Designing a minibinder against Photobacterium CheW

The binder covers a patch of the chemotaxis protein CheW made mostly of beta strands, with a short helical turn and several loops beside them. Valines, an isoleucine and a methionine provide nonpolar surface, interspersed with glutamates and arginines. The 92-residue helical binder lays its first helix across this patch, with further contacts from helices 2 and 3 and the loop that follows.

Target sequence: MKPEKIEDANSANEQIQWVTFNLENEIYGINVMDIQEVLRLSEIADVPGAPDFVMGIINLRGKVVTVIDTRKCFNLDSATITDNSRIMIVESADNVLGLLVDSVAEVIYLNRSQIDRAPKVGADENTMLIEGVAKLDDNIIILCNIENLLAKDEYKELTNLE

Starting binder: SKERKEIARKLREEATALAVLAYRGVRELKKDGKLSEDAIEDFIKLYGEVKKEFNLTEEQLFLIAKGKMNPEAKEVYLELAEKYREWVKENQ

Backbone model:
Amino acid sequence: MKPEKIEDANSANEQIQWVTFNLENEIYGINVMDIQEVLRLSEIADVPGAPDFVMGIINLRGKVVTVIDTRKCFNLDSATITDNSRIMIVESADNVLGLLVDSVAEVIYLNRSQIDRAPKVGADENTMLIEGVAKLDDNIIILCNIENLLAKDEYKELTNLE
Amino acid sequence: SKERKEIARKLREEATALAVLAYRGVRELKKDGKLSEDAIEDFIKLYGEVKKEFNLTEEQLFLIAKGKMNPEAKEVYLELAEKYREWVKENQ
Repeated sequence: MKPEKIEDANSANEQIQWVTFNLENEIYGINVMDIQEVLRLSEIADVPGAPDFVMGIINLRGKVVTVIDTRKCFNLDSATITDNSRIMIVESADNVLGLLVDSVAEVIYLNRSQIDRAPKVGADENTMLIEGVAKLDDNIIILCNIENLLAKDEYKELTNLE
Repeated sequence: SKERKEIARKLREEATALAVLAYRGVRELKKDGKLSEDAIEDFIKLYGEVKKEFNLTEEQLFLIAKGKMNPEAKEVYLELAEKYREWVKENQ
């Protein structure tokens, strides 16, 4: 029996587990370790005067959590809520946020070699929302860095709502 | 049928949600050395709801969820499932 090297090799097998979710007809992934939980749709309370990327707020175990229209983060048309809609609870830039997504699909396993990282061009913080892409079967999965979900001024706007 | 496919899809989505909670537990154990009360309560609630809604045994649900978890997450899932069984006994 091999000692610690086997554990490091297996855990450092460079496999990262990603939760996949859908926005329109595209498949996205977020590192499973960045997600706190996935909620069934609940009533989202409107917040008058909130920015257009904010859907509203929910009550999560007595805590107020801001729910983001994730489609807006990717310059897509506003969300259409259905029975498949889910709210992924994440922590991004020291904020606990709900991400409204069209659906949540699977947990997939990717090695770093399966990821085509996005090339950097100039000032690249906005391009760093997308870390890269992976091919799974016949689908492209857009891999996201949750820390860059919103611009800095958008995070400041969330503080004003609190 | 379409109805069966839709039910299976919904169940797989709920199993993904349970796997996410197991991965949160992995993170908590590495950082804090223990599972938080929130992690246990969230799992117990969802686990019970999914089992009831889909009329599943614990074994059936694990067979559906296990492919979504690495070995560490499976260990946490099983620990959380034991917490669920303890909770059920205490509330009977």

All structures and outcomes here are computed, so each verdict comes from a prediction and none from an assay. Each step is compared with the parent, meaning the best design up to that point.

Step 1. Against the target, the R24D form is predicted to perform far worse than the parent. Binder Arg24, on helix 1, lies against target Gln36 and forms a salt bridge with target Glu37, although target Arg61 is also close. With aspartate, no reliable binding pose emerges. A likely reason is that a short acid now faces Glu37, turning attraction into repulsion. Arg24 stays.

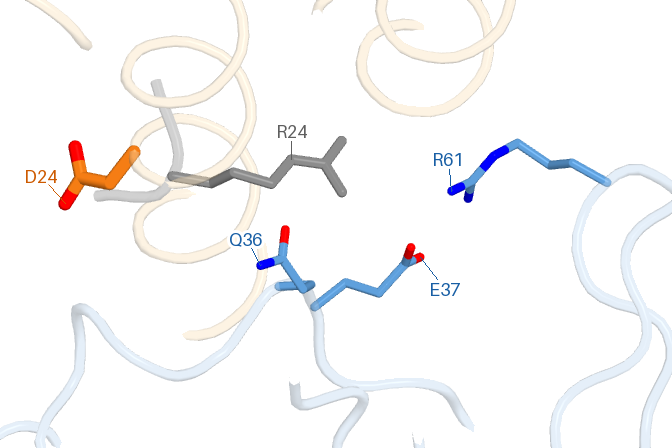
R24D laid onto the parent's pose near target Gln36, Glu37 and Arg61, with the old side chain gray, the new one orange and target residues blue. Each close-up shows one of several predicted models, with close polar atoms joined by dashes; only those that persist from model to model count as bonds in the text.

Step 2. The modelled complex with the binder bearing R27I is likely looser than the parent's. Binder Arg27, on helix 1, rests on target Met33 and hydrogen bonds to its backbone and to target Gln36. Isoleucine keeps the packing but cannot donate either bond, and a new hydrogen bond from binder Tyr23 to target Gln17 apparently fails to compensate. The substitution is dropped.

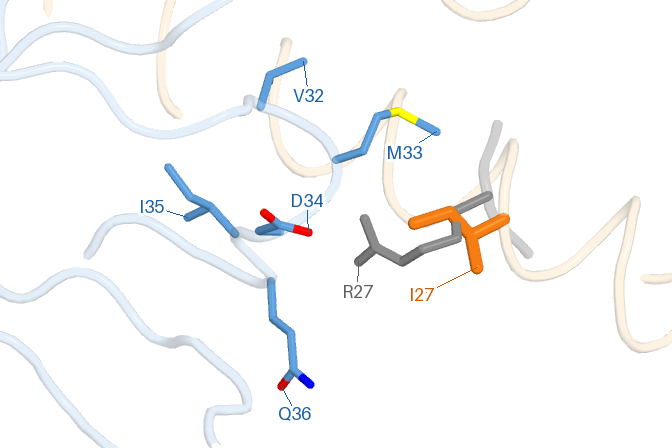
R27I beside the target stretch from Val32 to Gln36.

Step 3. E13Y is computed to be unfavorable. On helix 1, binder Glu13 pairs with target Arg86, whereas tyrosine spreads over target Asn84, Ser103, Val104 and Ala105. Binder Lys10 gains a salt bridge to target Asp83, but binder Met69 loses its backbone hydrogen bond to target Tyr109. The added contacts seem a poor exchange for those lost, and Glu13 remains.

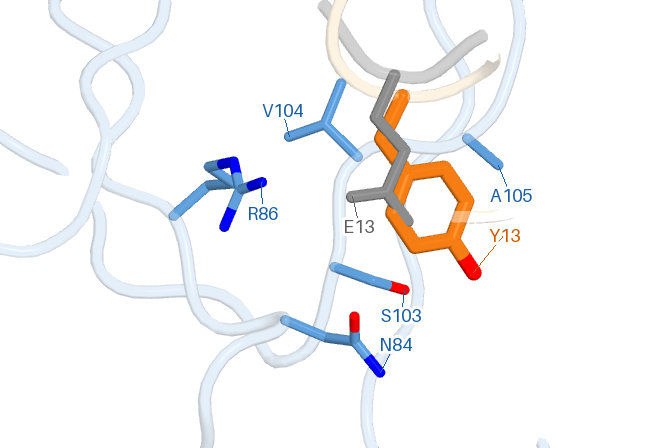
E13Y with target Asn84, Arg86, Ser103, Val104 and Ala105.

Step 4. The K68F form is predicted to perform better than the parent. Binder Lys68, on helix 3, makes a salt bridge with target Glu106 and touches target Val107. Phenylalanine gives up the charge pair and lies against both residues. Helix 1 gains packing too, with Glu13 meeting target Val104, and Thr16 meeting target Val19 and Val104. An uncharged side chain probably seats better on this strand. K68F is carried forward.

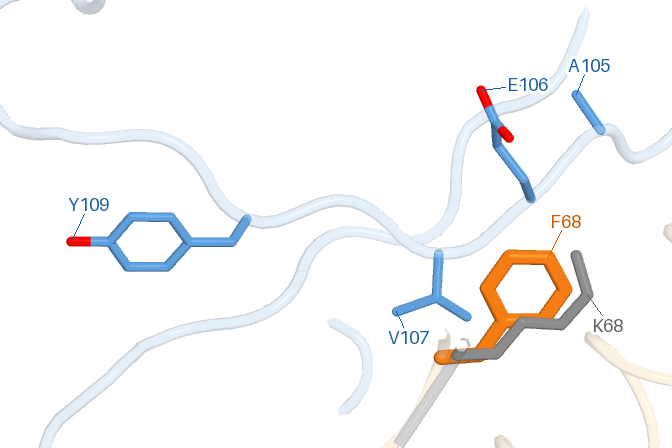
K68F with target Ala105, Glu106, Val107 and Tyr109.

Step 5. With E37K, the complex is expected to be about as tight as the parent's. This is the binder's own Glu37, on helix 2, and neither it nor lysine holds a steady contact with CheW, which may be why reversing the charge matters little. The parent is unchanged.

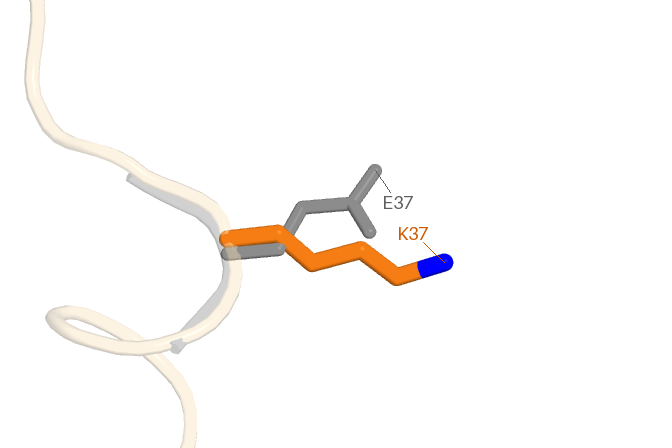
E37K on the binder, with no target residue close enough to draw.

Step 6. F68Y has essentially no predicted effect. Tyrosine covers target Glu106 and Val107 as phenylalanine does, though binder Ala17 loses contact with target Val38. The hydroxyl appears to add nothing, and Phe68 stays.

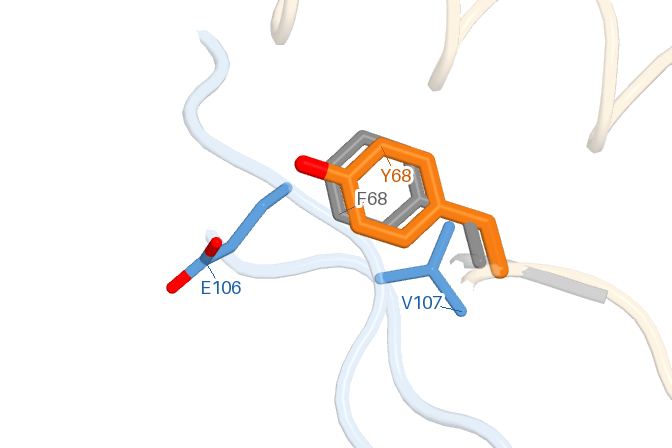
F68Y against target Glu106 and Val107.

Step 7. The form carrying both L35P and L63Q outperforms the parent in the prediction. Binder position 35 is in a loop and 63 is on helix 3, and neither steadily touches the target before or after. The only contact change, loss of binder Ala17 against target Val38, does not explain the gain. Proline might stiffen the loop, but neither substitution can be credited alone. Both are kept.

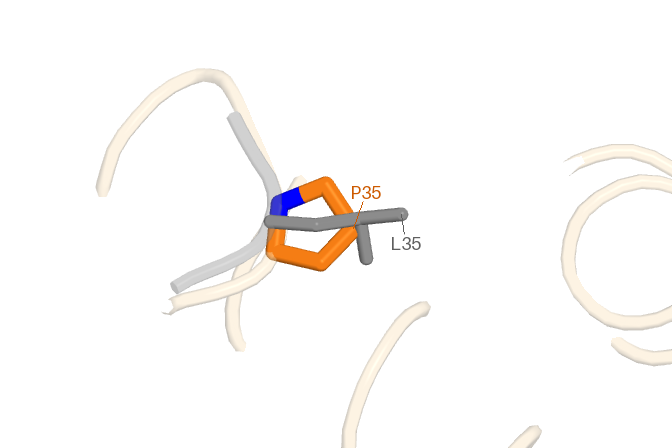
L35P, with no target residue near enough to show.

Step 8. The modelled complex with the binder bearing A8E is likely tighter than the parent's. Position 8 is early in helix 1, where neither alanine nor glutamate makes a lasting target contact, so the contacts offer no explanation. A8E joins the parent.

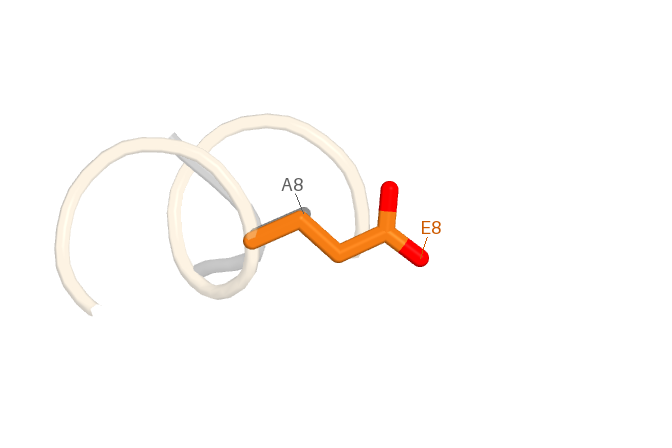
A8E, with no target residue within drawing range.

Step 9. T16R is computed to be strongly unfavorable. Binder Thr16, on helix 1, nestles among target Val19, Val104 and Glu106 and hydrogen bonds to the backbone of target Ala105. The arginine variant cannot be placed on the target with confidence. Presumably this snug site has no room for a long, charged side chain. Thr16 is retained.

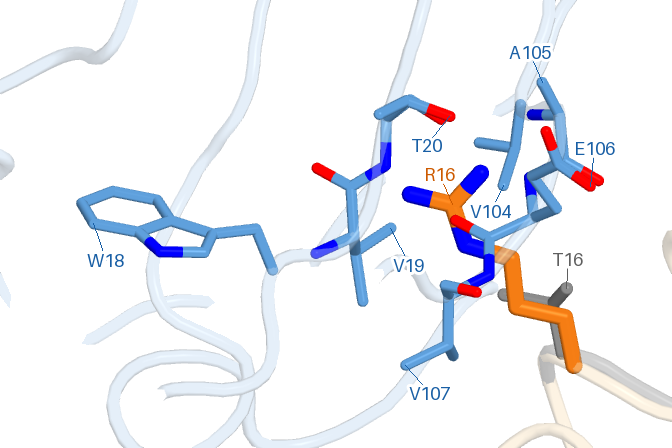
T16R laid onto the parent's pose, with target Trp18 to Thr20 and Val104 to Val107.

Step 10. The E49F form is predicted to perform on a par with the parent. Binder Glu49, on helix 2, forms a salt bridge with target Arg40, and phenylalanine leans against that arginine instead. Binder Glu53 also loses its bridge to Arg40, while binder Thr16 picks up target Val107. Either the new packing offsets the lost charge pairs or they contribute little. E49F is not kept.

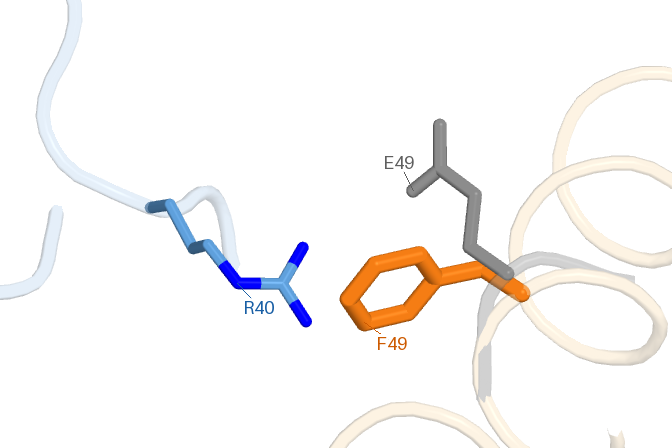
E49F beside target Arg40.

Step 11. With G67L, the complex is expected to be far looser than the parent's. Binder Gly67, on helix 3, makes a backbone hydrogen bond to target Tyr109. Leucine only grazes that tyrosine, and binder Thr16 loses contact with target Val19. Glycine may allow a backbone shape or close fit that a bulky side chain disturbs. Gly67 stays.

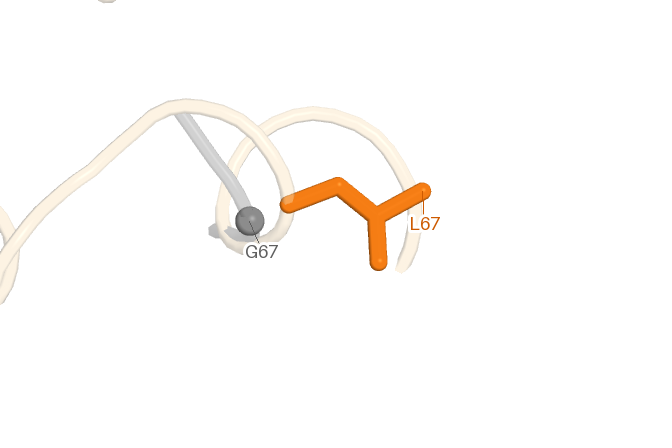
G67L, with no target residue close enough to draw.

Step 12. R24I together with E53K is computed to be strongly unfavorable. In the parent, binder Arg24 pairs with target Glu37, and binder Glu53, on helix 2, with target Arg40. The variant yields no trustworthy pose. Isoleucine cannot form the first salt bridge, and lysine would put a positive charge near Arg40. Steps 1 and 10 cast more suspicion on position 24, but this step cannot separate the two. Both are dropped.

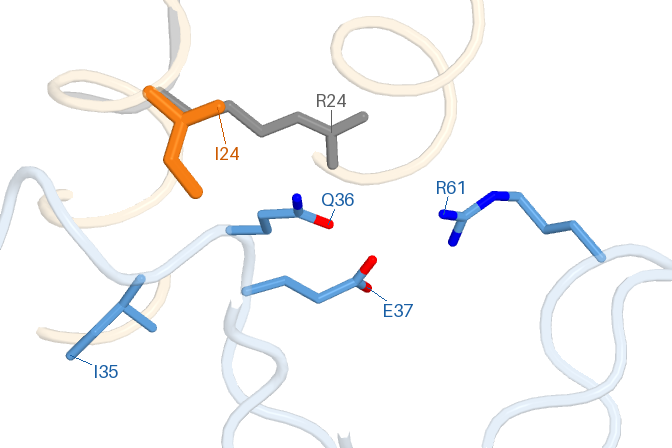
R24I laid onto the parent's pose, with target Ile35, Gln36, Glu37 and Arg61.

Step 13. Against the target, the I64H form is predicted to do better than the parent. Neither isoleucine nor histidine at this helix 3 position makes a consistent target contact. An indirect effect on the nearby binder residues 67 to 70 is conceivable, but the contacts do not show one. I64H is carried forward.

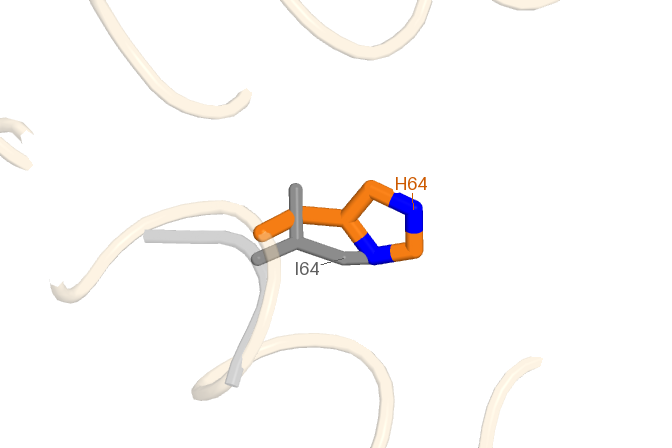
I64H, with no target residue near enough to show.

Step 14. The modelled complex with the binder bearing F68L is likely no different from the parent's. Leucine keeps the contact with target Val107 and gives up the one with target Glu106. This suggests that nonpolar packing on Val107 is enough and an aromatic ring is optional. The parent keeps Phe68.

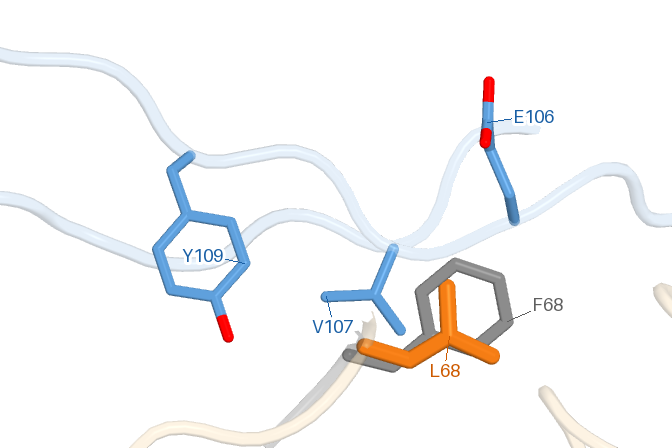
F68L with target Glu106, Val107 and Tyr109.

Step 15. F68L combined with L78K has no appreciable predicted effect. Binder Leu68 again touches only target Val107, and position 78, on helix 4, has no steady target contact with either side chain. Binder Gly67 loses its backbone bond to target Tyr109 at no evident cost, so step 11 probably reflects more than that bond alone. Neither substitution is kept.

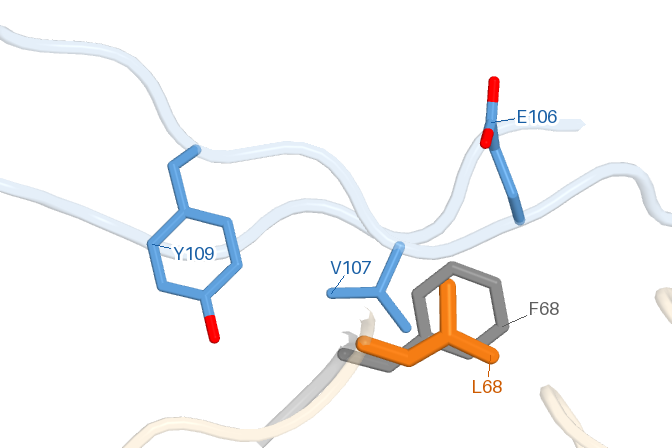
F68L in the double variant, with target Glu106, Val107 and Tyr109.

The best design is the one from step 13, carrying A8E, L35P, L63Q, I64H and K68F. It is predicted to be far better than the start, and its interface is modelled with confidence.

Final binder: SKERKEIERKLREEATALAVLAYRGVRELKKDGKPSEDAIEDFIKLYGEVKKEFNLTEEQLFQHAKGFMNPEAKEVYLELAEKYREWVKENQ

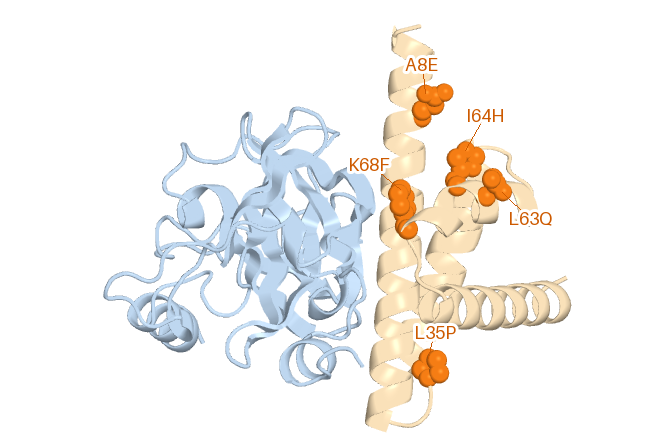
The final complex, with the target pale blue, the binder pale orange and side chains that differ from the start as orange spheres.

The predictions favor a binder whose first helix carries most of the interface: an acid at 13 for target Arg86, a small hydrogen-bonding threonine at 16 for the target's Ala105 backbone, arginine at 24 for target Glu37, and arginine at 27 for the target's Met33 backbone. Binder Val20, Leu21 and Tyr23 add packing, though none was varied. On helix 3, they favor glycine at 67 and a large uncharged residue at 68 against target Val107, where phenylalanine, tyrosine and leucine fare alike. Helix 2 acids face target Arg40 and Arg61, although the Arg40 bridges look replaceable. Positions outside the interface can also help, for reasons the contacts leave open. The predictions argue against bulk at binder positions 16 and 67, an acid at 24, and trading the polar contacts at 13 or 27 for packing alone.